Q: What surface does this antibody Fv cover on its target, a bacterial DUF4258 domain-containing protein?

Target: MRDKVRNRQYVKTLHAEEEMSDDELTIFDVERGILTGEIVERQKDAQTGEWKYLVRGHTVTGDDIAVVGNIGLTGKLVIITVYRL

Starting design: VH: QVQLVESGGGVVRPGRSLRLSCAASGFTLSSYNMNWVRQAPGKGLEWVAYIKKRRNKKKYRDSVKGRFTISRDDSKNTLYLQMNSLRTEDTAVYYCAREMLIDPRSFYPLDALDVWGLGTTVTVSS VL: DIVMTQSPLSLSVTPGEPASISCRSSQSLLDDYAALWLDWYLQKPGHSPQLLIYLLSNRASGVPDRFSGSGSGTEYTLKISRVEAEDVGVYYCMQTYRKPYTFGQGTKLEIK

Predicted structure:
């Protein structure tokens, strides 16, 4: 996940964009959260069969956030959603 | 235990104002995203507005934007809907509803409405 | 806005028989995860709505396992494997993928 962020090989769902707006999170907050965070859980998605990861990290200002993502078939990180804790 | 109770509904003429209250018990209101949902007589459910926990971010359906204001008073554990410039199409039962917070079976933020109030009736008629 | 269209709008079911309610979104799937943001509610006669299913397929606390949700793309289904008298009411789907949140128009379930 960290390498995909460093190389800008990621996309966001529209839900993730809406949640970022609602929680006043920038792309820099999300990137920081992934780059400095930990995978705290993973699940196999019932619909896609692909592994999803829950990353807990911090915004640029140090607030706790969660980022949910997977590595899709294209090899890009899909940021499924993001939210403040 | 966990309960939401609305009040402040009534019969008013078009152009007038009403303020709805939603008293929460059994939980801290400011820890949850809160919504207003309405139901016109004999019709389906219609989302009206929400207010985000902690950050006070608000959203409204287009038809009420500029006329309605959602707010909360943490000291009274109460949600409000100030309704100005009321129209006949605003006639409905108004529910307050709480968004879910956490389910261990899900990674995702929960937007589902797990606790609903009893409803309060607003009638706007000439 | 995303328009949610339910079908049928009304159905009568003999107790013990299955029932199926469909919900369709007006916008094509924007990504593989949009379908997850669908909830189902039941409004029993004279009562406030109650949550049945959240995040497409998860039953809310206290909801019997005869209720199940599924779907993909723009098409979603609530199934009741064996209808009971207590299941009477109006069923609503709701999407929370995008603001504004929108409900389907409702499906009235009656016992025959």

A: It covers an acidic helical patch, including Glu18, Glu19 and Asp22, and strands bearing Thr81 and Tyr83. Binder residues are marked HC (heavy chain) or LC (light chain) and numbered sequentially along each chain; unmarked residues are the target's. All structures and outcomes here are computed, with no experiment behind them.

Q: What does LC R98Y do in CDR-L3?

A: It leaves predicted binding about the same. Tyrosine still rests against Leu14 and Glu18 but cannot form arginine's salt bridge to Glu18, suggesting that this bridge is dispensable. The start remains the running best.

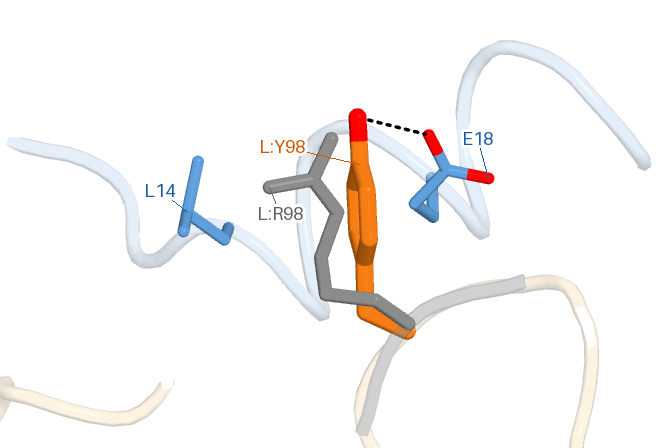
LC R98Y beside Leu14 and Glu18, with the old side chain gray, the new one orange and target residues blue. The close-ups each come from a single predicted structure, whose polar contacts are dashed; the discussion ignores those that don't recur across predictions.

Q: And next door, LC Y97V?

A: The variant is roughly level by the score and is not kept. The smaller valine retains tyrosine's contact with Leu14 but loses His15. HC Asp111 gains a hydrogen bond to His15, which may compensate.

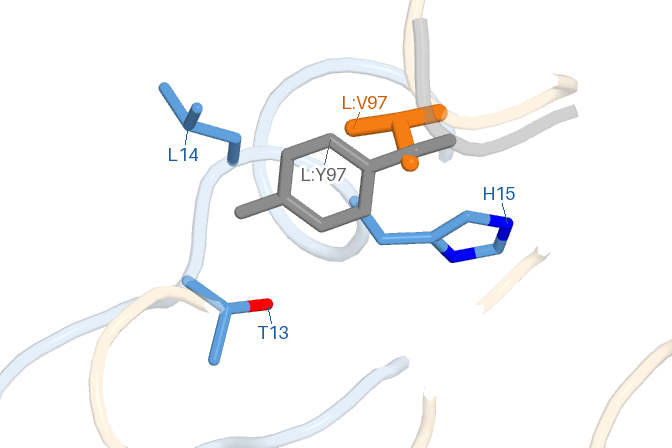
LC Y97V with Thr13, Leu14 and His15.

Q: What about LC Y97N together with LC K99R?

A: The calculation has no real preference, so neither is kept. Asparagine also holds Leu14 and loses His15. Arginine preserves lysine's salt bridges to Glu19 and Asp22, as suits another positive side chain.

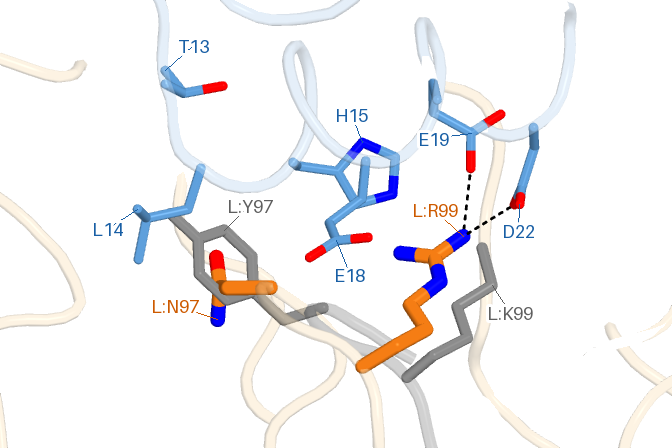
LC Y97N and LC K99R with Leu14, His15, Glu18, Glu19 and Asp22.

Q: How does HC R55G fare in CDR-H2?

A: It is predicted to impair binding greatly. Arginine pairs with Glu24 and Asp63 and lies against Arg84 despite their like charges. Glycine has no side chain to do this, a likely cause, though the variant cannot be placed reliably.

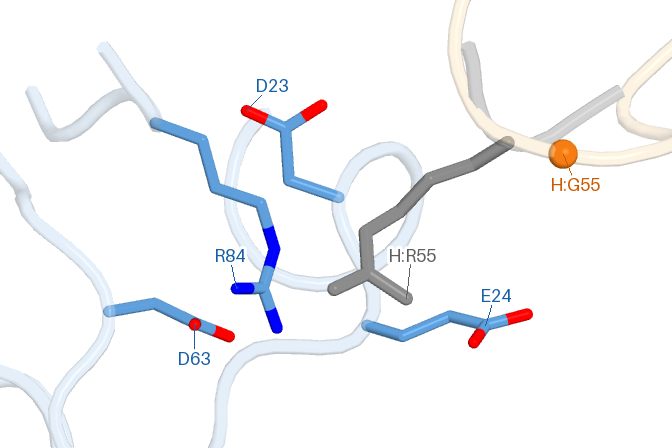
HC R55G with Asp23, Glu24, Asp63 and Arg84.

Q: And LC L56F, in CDR-L2?

A: The calculation disfavors it. Leucine only grazes Gln47, and the phenylalanine variant has no dependable pose, so the contacts do not explain the loss.

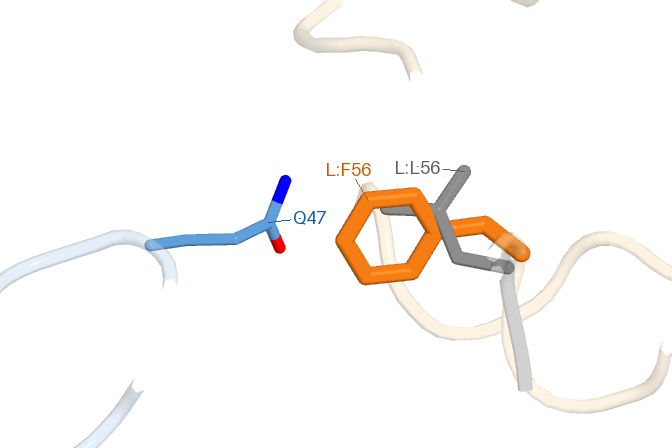
LC L56F near Gln47, with the variant laid onto the earlier design's pose.

Q: What about LC L56S?

A: It is also inferior by the score, with an uncertain pose. Since larger and smaller replacements both lose, leucine may help shape the loop.

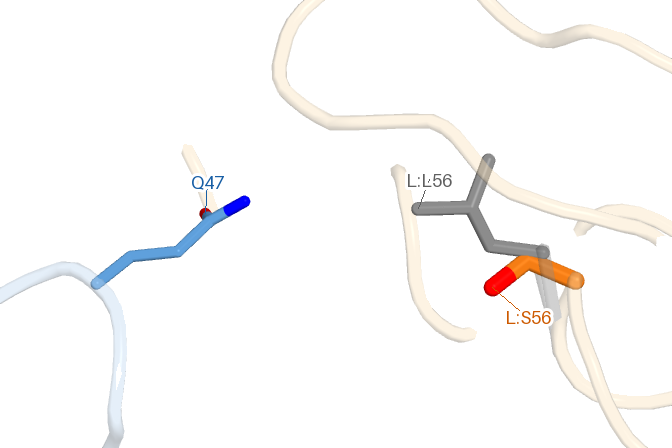
LC L56S near Gln47.

Q: What happens with LC K99H?

A: It is predicted to impair binding. Histidine is shorter than lysine and mostly neutral, so it probably cannot sustain the salt bridges to Glu19 and Asp22. The modelled complex is too uncertain to confirm this.

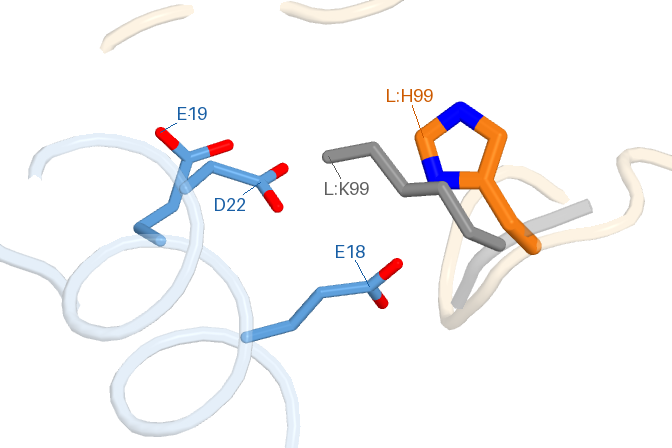
LC K99H with Glu18, Glu19 and Asp22.

Q: And HC R55D?

A: This replacement is disfavored by the calculation, and the start remains the running best. No trustworthy pose emerges, but Glu24 and Asp63, which attract arginine, would be expected to repel aspartate. With the glycine result, this suggests that the long, positive side chain matters.

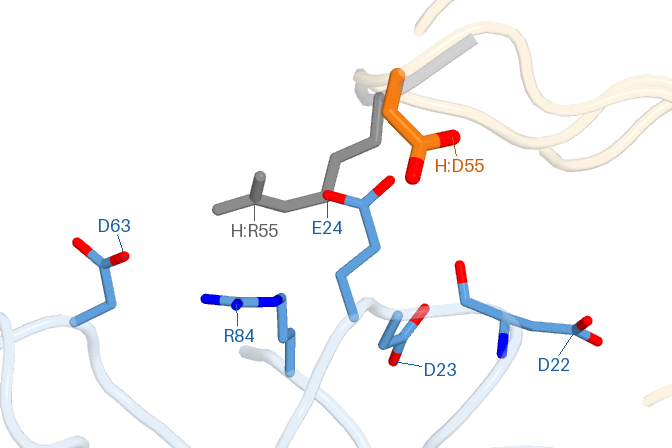
HC R55D with Asp22, Asp23, Glu24, Asp63 and Arg84.

Q: What does HC D111H do in CDR-H3?

A: It is predicted to improve binding greatly and becomes the running best. Aspartate holds a negative charge close to Glu19, whereas histidine hydrogen-bonds to that glutamate and packs against it. Turning repulsion into attraction probably explains the gain. Elsewhere, HC Lys59 adds a salt bridge to Glu18 and HC Lys57 reaches Glu24.

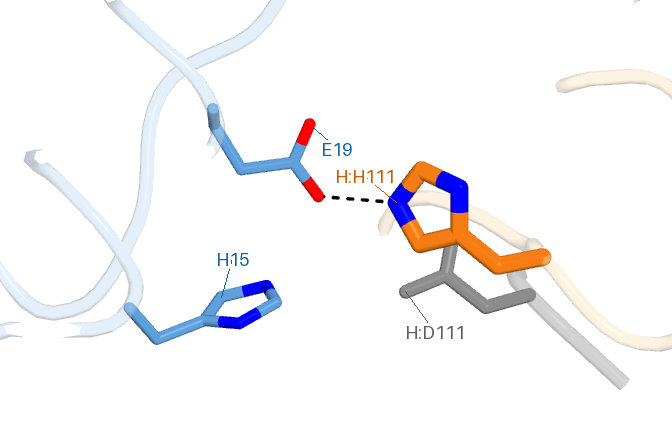
HC D111H with His15 and Glu19.

Q: And HC P104Y, in the same loop?

A: The variant is superior by the score and takes over as the running best. Tyrosine keeps proline's backbone hydrogen bond to Arg56 and also lies against that residue. Aromatic rings suit arginine's flat, charged end, so the added packing plausibly helps.

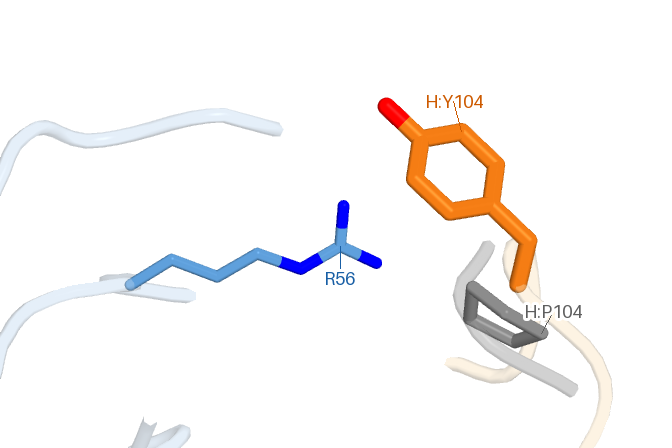
HC P104Y beside Arg56.

Q: How about HC P109S, further along?

A: The calculation strongly disfavors it. Proline fits against Glu19, Thr81 and Tyr83, while serine offers only a hydrogen bond to Glu19. HC His111 also loses its packing on Glu19. The new bond apparently cannot replace proline's close fit, or perhaps its stiffening of the loop.

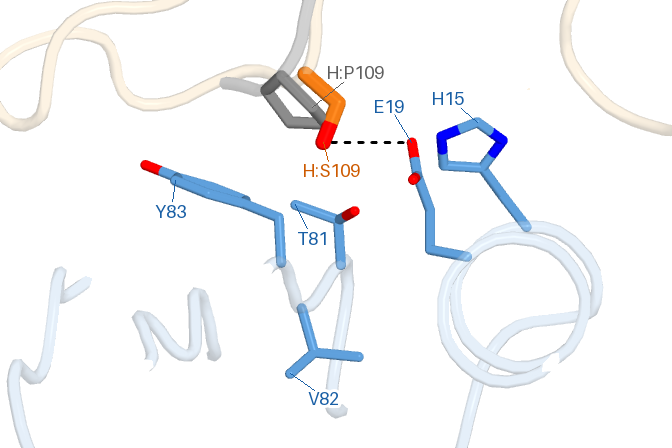
HC P109S with His15, Glu19, Thr81, Val82 and Tyr83.

Q: What of HC I102D in CDR-H3 with LC T96D in CDR-L3?

A: Together they are predicted to impair binding. HC Asp102 nearly loses isoleucine's contact with Tyr83, while LC position 96 only brushes His15 before and after. Lost packing or added negative charge facing an acidic target could be responsible, and neither replacement can be blamed alone.

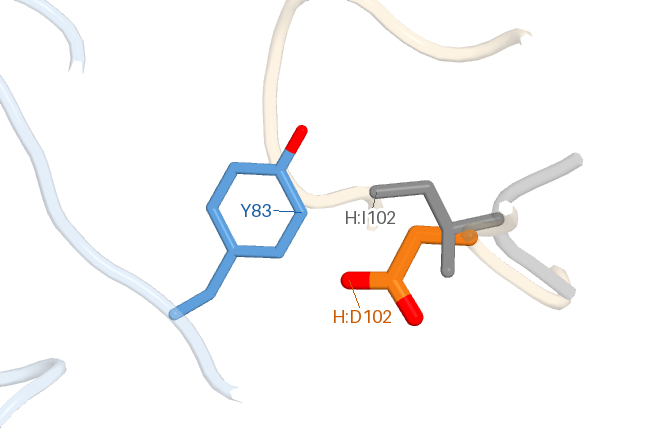
HC I102D beside Tyr83.

Q: And HC I102T with LC D32I, in CDR-L1?

A: This pair is favored by the calculation, and both enter the running best. Threonine, branched like isoleucine, stays against Tyr83. LC Asp32 skims Asp45 and Thr48, whereas isoleucine skims Gln47 and Thr48. Removing an acid near Asp45 may ease repulsion, but the credit cannot be divided.

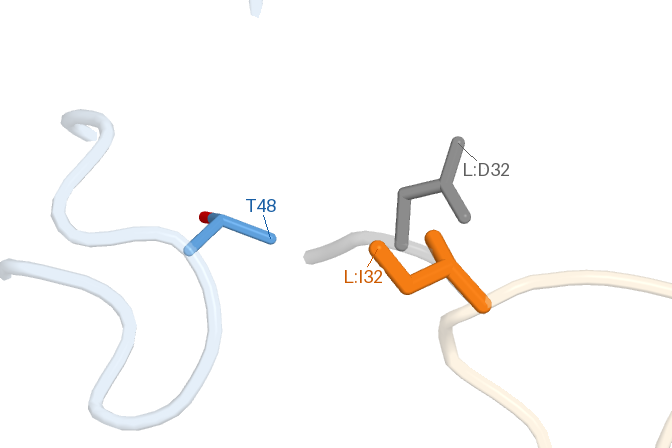
LC D32I near Thr48.

Q: What does HC Y104P do on this background?

A: Restoring proline is inferior by the score, so tyrosine stays. The backbone bond to Arg56 survives, but packing against Arg56 and Leu85 disappears. This supports the idea that the aromatic side chain itself contributes.

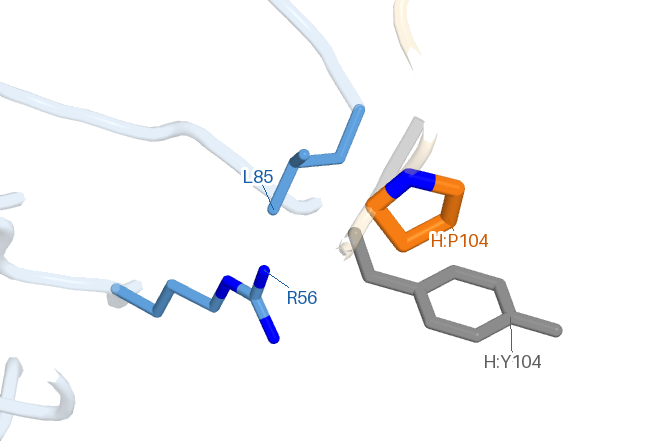
HC Y104P with Arg56 and Leu85.

Q: And LC W37L, in CDR-L1?

A: It is predicted to impair binding severely. Tryptophan spans His15 and Thr81, while leucine reaches only His15. HC Lys59 also loses its bonds to Glu18 and Ser21, so the broad ring may help seat the binder across helix and strand.

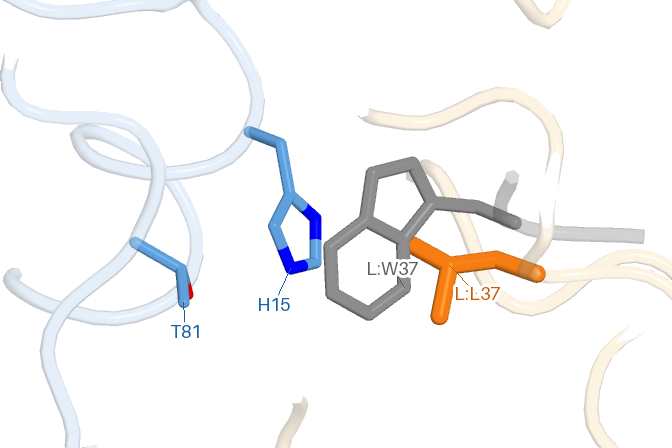
LC W37L with His15 and Thr81.

Q: What about its neighbor, LC L38S?

A: Predicted binding is essentially unchanged, and leucine stays. Neither side chain makes a lasting contact with the target, which fits that outcome.

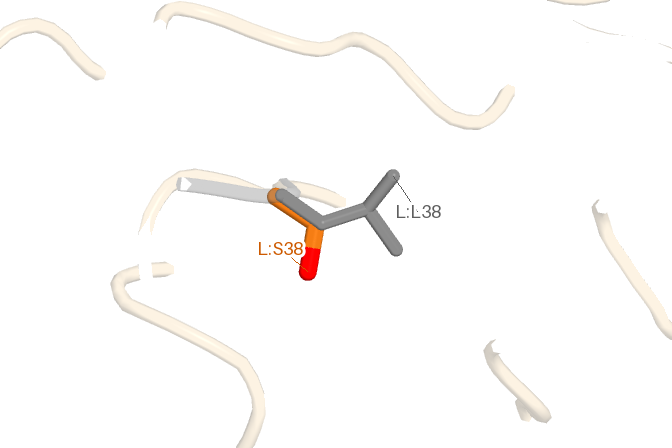
LC L38S, with no target residue close enough to be drawn.

Q: And LC D31L, in the same loop?

A: The calculation disfavors it. Aspartate sits against Thr13, whereas leucine finds no steady partner. A small polar side chain may suit this spot better than a greasy one.

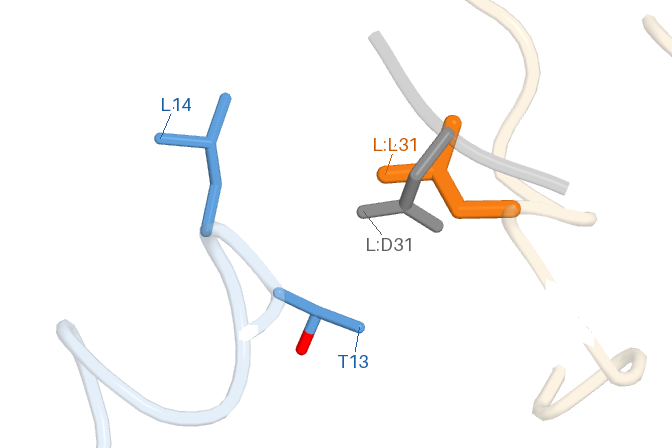
LC D31L with Thr13 and Leu14.

Q: Which design is best overall?

A: The one carrying HC I102T, HC P104Y, HC D111H and LC D32I. It is far superior to the start by the score, and its interface is predicted with confidence.

Its sequence: VH: QVQLVESGGGVVRPGRSLRLSCAASGFTLSSYNMNWVRQAPGKGLEWVAYIKKRRNKKKYRDSVKGRFTISRDDSKNTLYLQMNSLRTEDTAVYYCAREMLTDYRSFYPLHALDVWGLGTTVTVSS VL: DIVMTQSPLSLSVTPGEPASISCRSSQSLLDIYAALWLDWYLQKPGHSPQLLIYLLSNRASGVPDRFSGSGSGTEYTLKISRVEAEDVGVYYCMQTYRKPYTFGQGTKLEIK

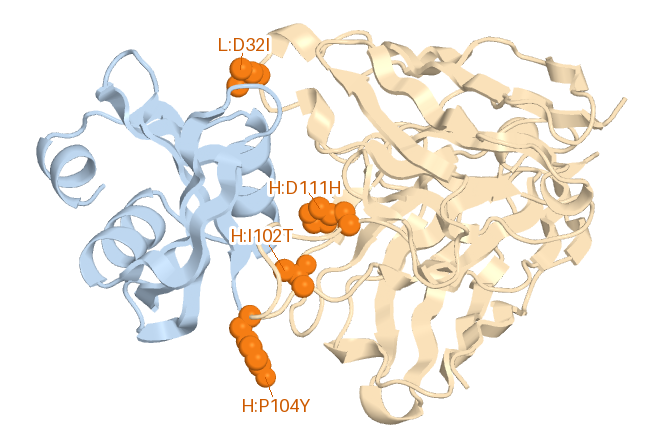
The whole final complex, with the target pale blue, the binder pale orange and side chains that differ from the start as orange spheres.

Q: What does this target want from a binder?

A: The predictions favor long, positive side chains along the acidic patch, notably HC Arg55 by Glu24 and LC Lys99 by Asp22, accompanied by HC Lys52 and HC Lys59. Facing Glu19, they prefer a hydrogen-bonding histidine at HC 111.

They also favor close packing by rings: HC Tyr104 on Arg56, HC Pro109 on Thr81 and Tyr83, and LC Trp37 across His15 and Thr81. HC Phe107 lies broadly over the strands, though no variant tests it. LC positions 38, 97 and 98 appear more tolerant.

The predictions argue against acids at HC 55 or HC 111, removing the positive charge at HC 55 or LC 99, giving up that ring packing, and replacing LC Leu56 or LC Asp31 merely because their contacts look minor.